Antibody Fv design against a Caudoviricetes coil containing protein

Target, a coil containing protein from unclassified Caudoviricetes (possibly one domain of it): MGNLPRYHHKADREFIKTSVSKLPVHWRKQVIDAYSDKYKETLYSEPNENMRENRARHFANAWLRGYVKKYQERYLQKPANNG

Starting Fv, with heavy chain (HC) and light chain (LC) each numbered sequentially: VH: QVQLQQSDAELVKPGASVKISCKASGYNVNYIRMHWVKQKPEQGLEWIGYIRPYDGDIKYNEKFKGKATLTADKSSSTAYMQLNSLTSEDSAVYFCKMIYVAYWGQGTTLTVSS VL: DIVMTQSQKFMSTSLGNRVSVTCKASQNIGNELAWFQQKPGQSPKTLIYSANSRLSGVPDRFTGSGSGTDFTLTINNVQSEDLAEYFCQQIDSYPYTFGGGTKLEIK

Every structure and effect on binding described here was computed, not measured in an experiment.

1. HC Tyr31→Asp + HC Ile32→Tyr, both in CDR-H1, made predicted binding much weaker. In the starting design both residues lay against target Tyr44, with HC Ile32 also reaching Ser45. The mutant could not be placed reliably on the target. Losing an aromatic ring at one position or adding bulk at the next could each have been responsible.

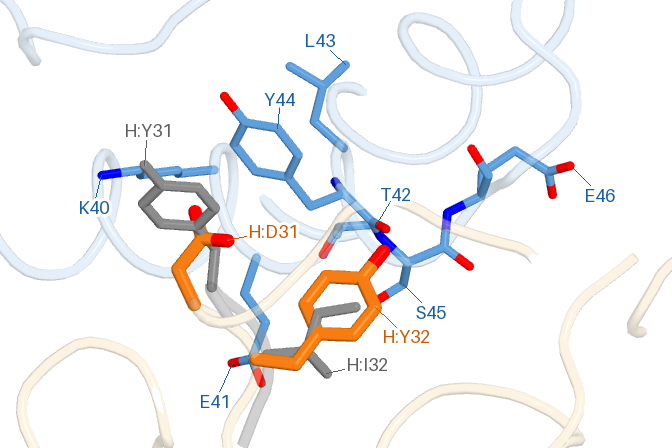
HC Tyr31→Asp + HC Ile32→Tyr overlaid on the earlier pose near target Lys40 to Glu46, with old side chains gray, new ones orange and target residues blue. Only one of the repeated predictions is pictured each time, with dashes for its possible hydrogen bonds; the discussion ignores those that don't recur across predictions.

2. With LC Glu32→Arg in CDR-L1, predicted binding was much weaker. The glutamate had accepted a hydrogen bond from target Trp63, and the mutant had no dependable pose. A long, positive side chain probably fitted poorly so near target Lys38 and Lys70.

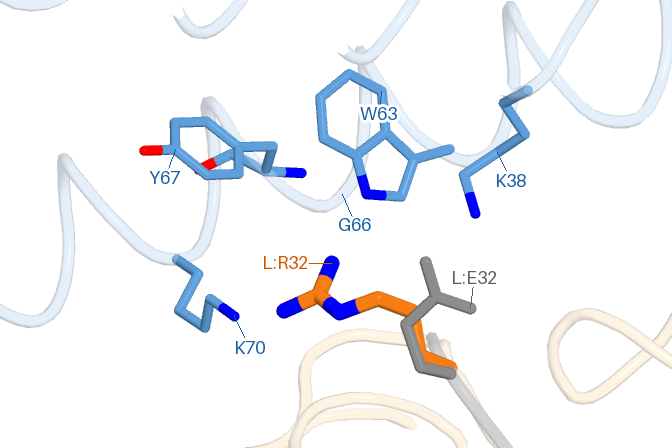
LC Glu32→Arg overlaid on the earlier pose, with target Lys38, Trp63 and Lys70.

3. HC Ile32→Val + LC Glu32→Asn left predicted binding about the same. The valine rested on target Glu41 and Tyr44, where isoleucine had met Tyr44 and Ser45. The shorter, neutral asparagine only grazed target Trp63, giving up the hydrogen bond. Either both substitutions mattered little or their effects cancelled, and the starting design was retained.

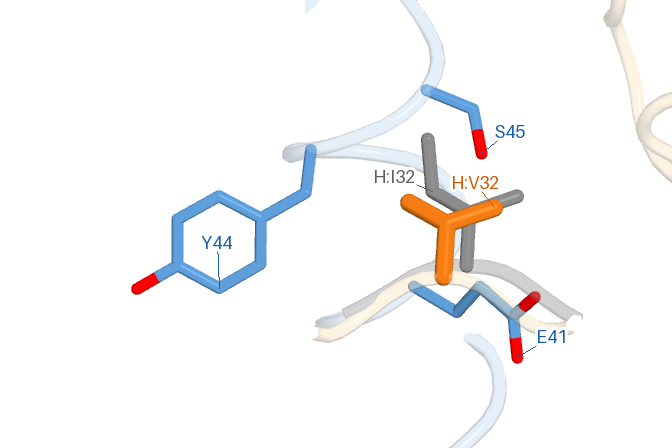
HC Ile32→Val beside target Glu41, Tyr44 and Ser45.

4. Predicted binding was much weaker for HC Tyr100→Pro in CDR-H3. The tyrosine had packed against target Glu41 and Phe59 and made a backbone hydrogen bond to Arg55. No convincing complex emerged with proline, which lacks the ring's reach and also constrains the loop backbone.

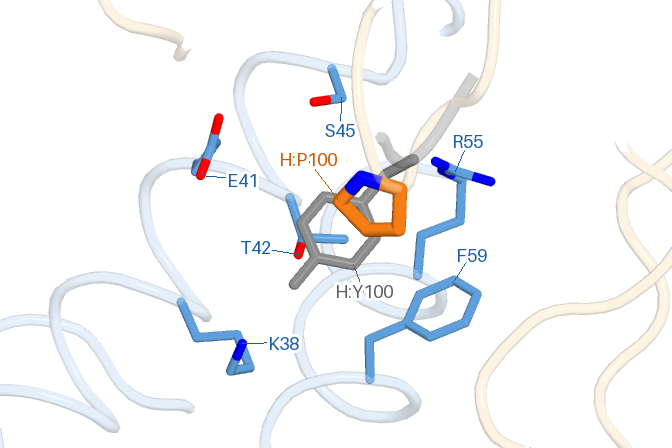
HC Tyr100→Pro overlaid on the earlier pose, with target Glu41, Arg55 and Phe59.

5. HC Tyr27→Ser + LC Asn31→Ser, in CDR-H1 and CDR-L1, gave stronger predicted binding and became the working design. HC Tyr27 had only brushed target Tyr44, Ser45 and Pro47, and its replacement just reached Tyr44, while neighbouring HC Asn28 now packed against that ring. On the light chain, the hydrogen bonds from position 31 to the target Ala62 backbone and from Glu32 to target Trp63 were lost. The contacts did not clearly explain the gain or assign it to either serine.

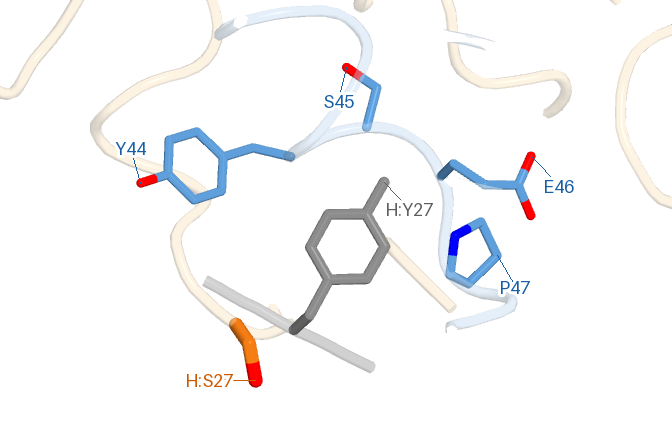
HC Tyr27→Ser beside target Tyr44, Ser45, Glu46 and Pro47.

6. LC Gly30→Pro in CDR-L1 made no real difference to predicted binding. Proline pressed against target Gly66 and Lys70, which glycine had hardly touched. HC Gln1 gained contact with target Pro47, but LC Asn28 stopped packing against Lys70. These changes may have balanced out, and the substitution was not kept.

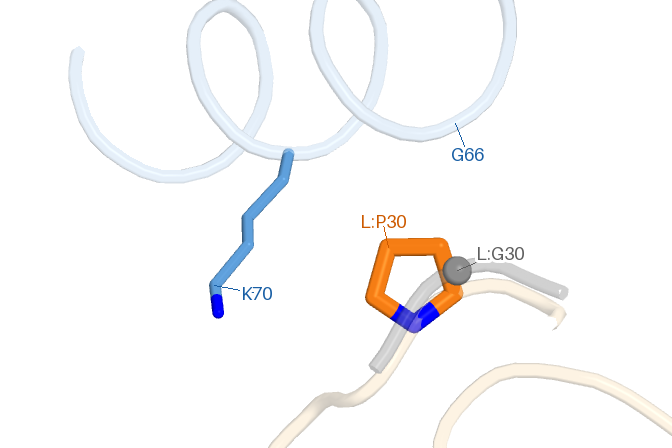
LC Gly30→Pro beside target Gly66 and Lys70.

7. For HC Tyr31→Val + LC Ser31→Tyr, predicted binding was much weaker. HC Tyr31 had covered target Lys40 and Tyr44, whereas LC Ser31 had made only glancing contact with target Ala62. The mutant's position on the target was uncertain. As in mutant 1, the CDR-H1 ring was removed, but a bulky tyrosine beside the target backbone could also have done the damage.

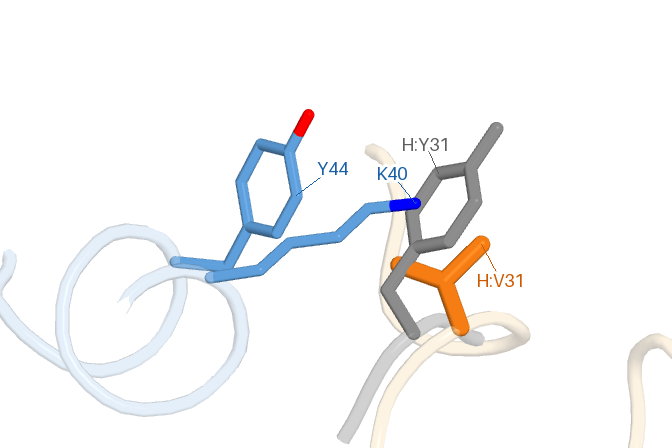
HC Tyr31→Val overlaid on the earlier pose, with target Lys40 and Tyr44.

8. LC Ser53→Lys + LC Asp92→Ser, in CDR-L2 and CDR-L3, made predicted binding much weaker. LC Ser53 had hydrogen-bonded to target His58, and LC Asp92 had formed a salt bridge with target Lys70. No reliable pose was found. Both substitutions made the light chain more positive opposite a surface rich in basic residues, a plausible cause.

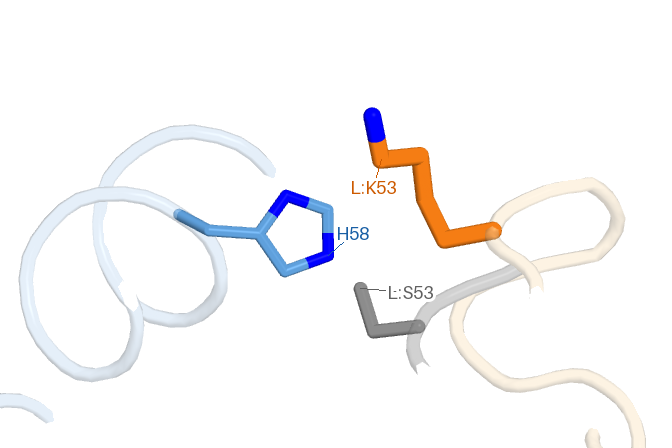
LC Ser53→Lys beside target His58.

9. HC Ile32→Val alone made predicted binding stronger, and it joined the working design. Isoleucine had been touching target Glu41, Tyr44 and Ser45, and valine kept Glu41 and Tyr44. With no contact gained, the reason was not evident, though a branched side chain one carbon smaller may have sat more comfortably against the helix. Mutant 3 had shown no benefit, but it had a different background and a second substitution.

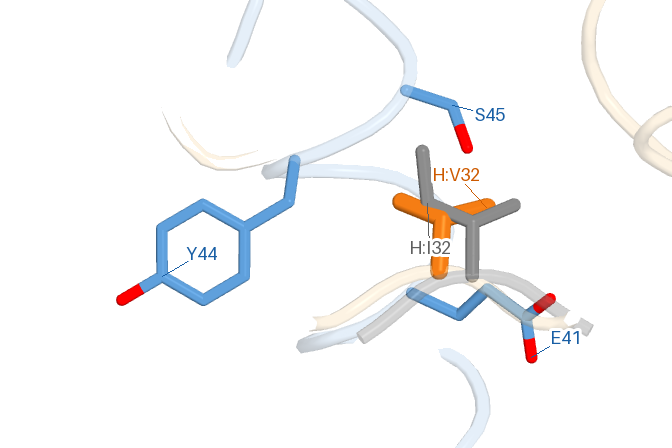
HC Ile32→Val with target Glu41, Tyr44 and Ser45.

10. Much weaker predicted binding followed LC Asp92→Ile. Isoleucine could not replace the salt bridge to target Lys70, and the mutant gave no trustworthy complex. This single substitution suggested that the carboxylate mattered, and that its loss could have been enough to account for mutant 8.

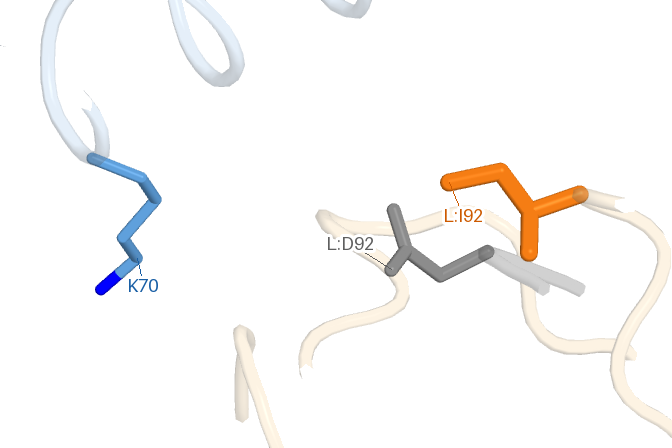
LC Asp92→Ile beside target Lys70.

11. HC Arg33→Lys in CDR-H1 made predicted binding weaker. Arginine had formed salt bridges with target Asp37 and Glu41, as well as a backbone hydrogen bond to Glu41. Lysine kept the Asp37 bridge but merely lay against Glu41. Charge alone seemed insufficient, probably because the broad guanidinium group could span both acids and a single amine could not.

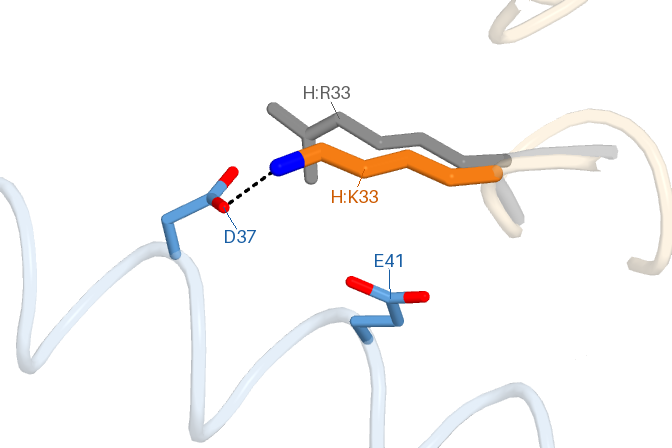
HC Arg33→Lys beside target Asp37 and Glu41.

12. Predicted binding became much weaker with LC Glu32→Pro. In the working design the glutamate packed against target Trp63 and formed a salt bridge with Lys38. Proline hardly reached Trp63, the bridge disappeared, and HC Tyr100 also lost a hydrogen bond to Lys38. Since uncharged asparagine had been tolerated in mutant 3, proline's restriction of the CDR-L1 backbone was a likelier cause than the missing charge.

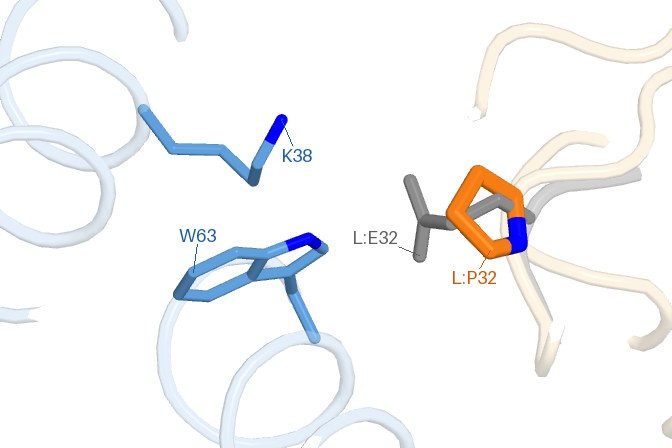
LC Glu32→Pro beside target Lys38 and Trp63.

13. HC Ser27→Arg + HC Ile99→Gly, in CDR-H1 and CDR-H3, made predicted binding stronger, and both were carried forward. Arginine, like serine, only skimmed target Tyr44, and glycine just reached target Ser45 where isoleucine had made no consistent contact. The larger changes lay elsewhere: HC Val2 packed against target Pro47, HC Val32 against Ser45, and HC Arg52 gained a salt bridge with Glu41. Target Lys38 lost its hydrogen bond with HC Tyr100 and its salt bridge with LC Glu32. The heavy chain may have settled into a better fit, but neither substitution was tested alone.

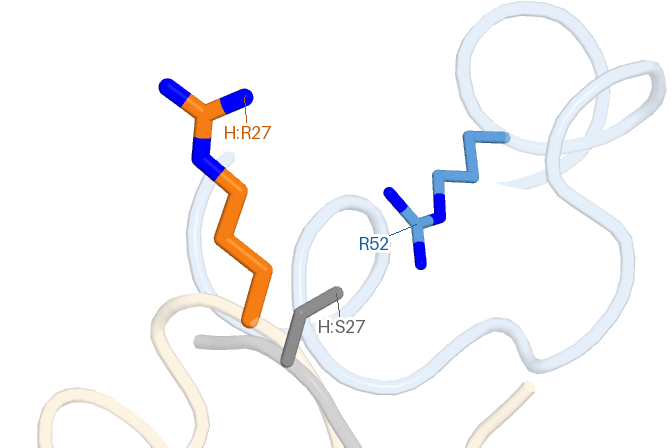
HC Ser27→Arg beside target Arg52.

14. HC Tyr100→Ser left predicted binding much weaker. By now the tyrosine hydrogen-bonded to target Asp37 and packed against Lys38, Glu41 and Phe59, linking two helices. Serine offered a hydroxyl without the ring and yielded no dependable pose. Together with mutant 4, this pointed to the large aromatic side chain as the important feature.

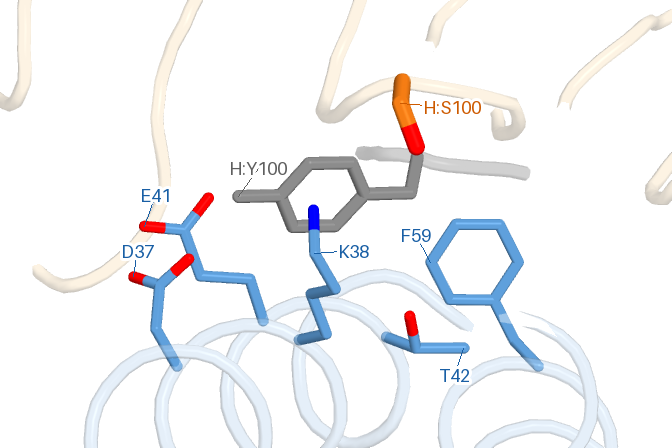
HC Tyr100→Ser overlaid on the earlier pose, with target Asp37, Lys38, Glu41 and Phe59.

15. With LC Glu32→Asn alone, predicted binding was essentially unchanged, and the working design kept its glutamate. Packing against target Trp63 faded to a light touch, while HC Val2 picked up target Ser45 and LC Leu55 met target Arg55. The position apparently did not need a negative charge.

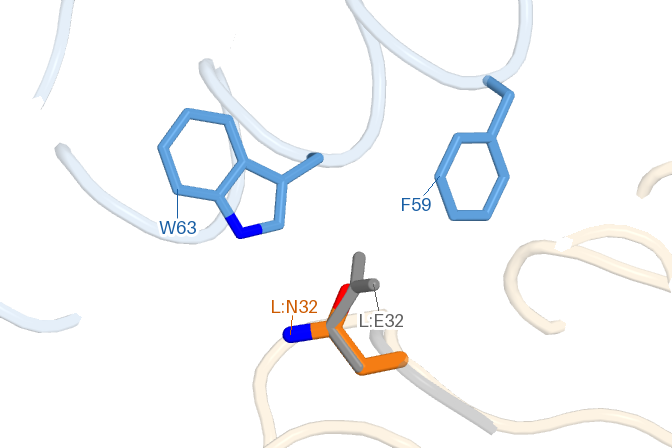
LC Glu32→Asn beside target Phe59 and Trp63.

16. LC Glu32→Asn + LC Ser53→Ile produced no clear change in predicted binding and was not adopted. Asparagine again drew back from target Trp63, and isoleucine packed against target His58 in place of serine's hydrogen bond. LC Asn28 exchanged its hydrogen bond to target Glu73 for a backbone one to Lys70, and LC Leu55 met target Arg55. LC Ser31 lost a hydrogen bond to the target Ala62 backbone, present in the working design. His58 thus seemed to accept either a polar or a nonpolar partner.

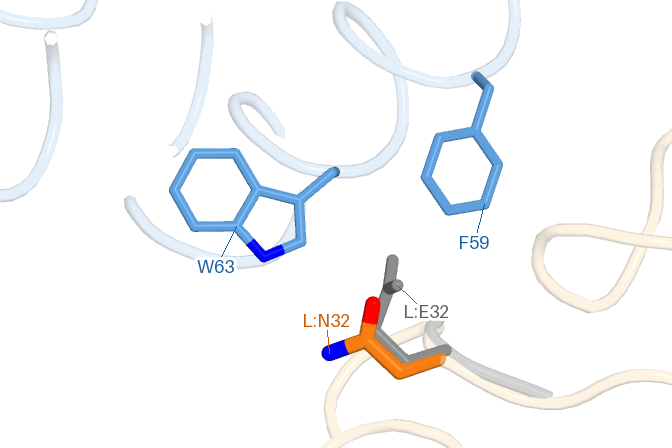
LC Glu32→Asn with target Phe59 and Trp63.

17. HC Tyr31→Asn + LC Tyr49→His, the latter a framework position, resulted in much weaker predicted binding. Asparagine still touched target Tyr44 but no longer Lys40. Histidine kept the packing against target Arg55 and Phe59 without the hydrogen bond to Arg55. HC Val2, HC Val101 and LC Ser31 lost their contacts with target Pro47, Arg55 and Ala62, respectively, and HC Arg27 came close to the like-charged target Arg52. Shrinking both tyrosines appeared to loosen the interface broadly, though their separate shares were unknown.

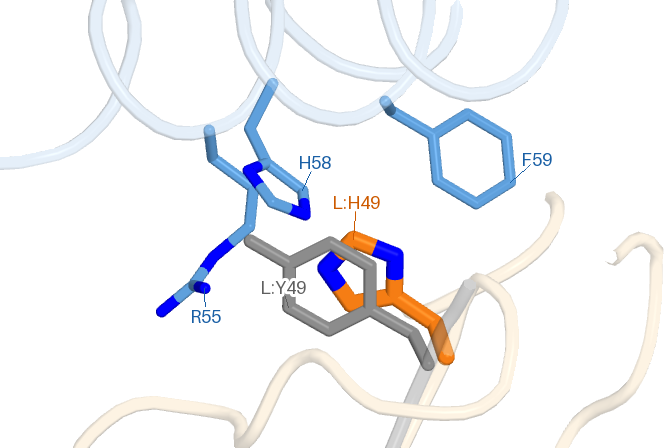
LC Tyr49→His beside target Arg55, His58 and Phe59.

18. Predicted binding was much weaker for HC Arg33→Thr + LC Ile91→Leu. The arginine had engaged target Asp37 and Glu41, and the CDR-L3 isoleucine had rested on target Phe59. The mutant could not be positioned with any certainty. Given mutant 11, losing the arginine was the likelier cause, but the altered branching of leucine could not be excluded.

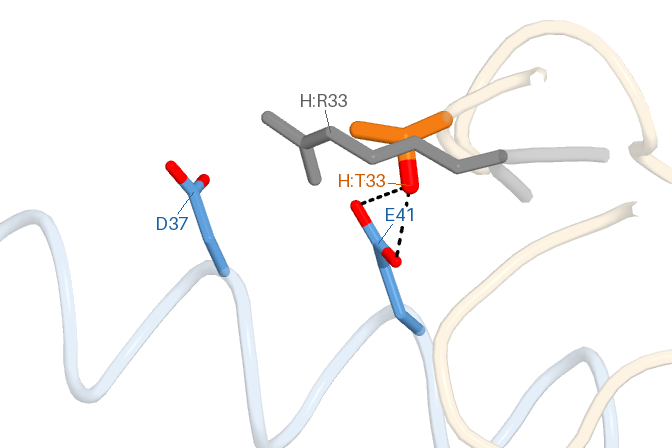
HC Arg33→Thr beside target Asp37 and Glu41.

The best design overall was mutant 13, with much stronger predicted binding than the start and a confidently modelled interface. Relative to the starting Fv, it carried HC Tyr27→Arg + HC Ile32→Val + HC Ile99→Gly + LC Asn31→Ser.

Final sequence: VH: QVQLQQSDAELVKPGASVKISCKASGRNVNYVRMHWVKQKPEQGLEWIGYIRPYDGDIKYNEKFKGKATLTADKSSSTAYMQLNSLTSEDSAVYFCKMGYVAYWGQGTTLTVSS VL: DIVMTQSQKFMSTSLGNRVSVTCKASQNIGSELAWFQQKPGQSPKTLIYSANSRLSGVPDRFTGSGSGTDFTLTINNVQSEDLAEYFCQQIDSYPYTFGGGTKLEIK

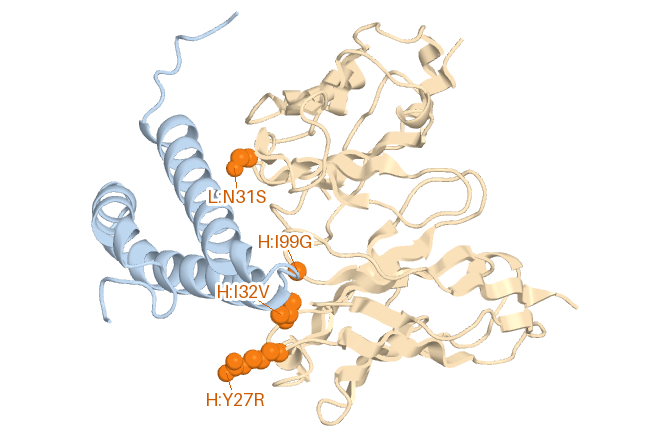
The whole final complex, with the target pale blue, the binder pale orange and side chains that differ from the start as orange spheres.

For this target, the predictions favored matched charges on either side of an aromatic center. Target Asp37 and Glu41 were best served by arginine at HC 33, supported by HC Arg52, and target Lys70 by aspartate at LC 92. Between them, HC 100 needed a large aromatic side chain reaching Glu41 and Phe59, with HC Val101, LC Tyr49 and LC Ile91 also gathered around Phe59. Near target Tyr44, valine at HC 32 did better than isoleucine. Keeping the tyrosines at HC 31 and LC 49 was also favored, although they were only ever replaced alongside another substitution.

There was more latitude in the light-chain loops, where proline at LC 30, asparagine at LC 32 and isoleucine at LC 53 were tolerated without benefit. The predictions argued against replacing HC Arg33, even with lysine, against shrinking HC Tyr100 or removing the charge of LC Asp92, and against arginine or proline at LC 32.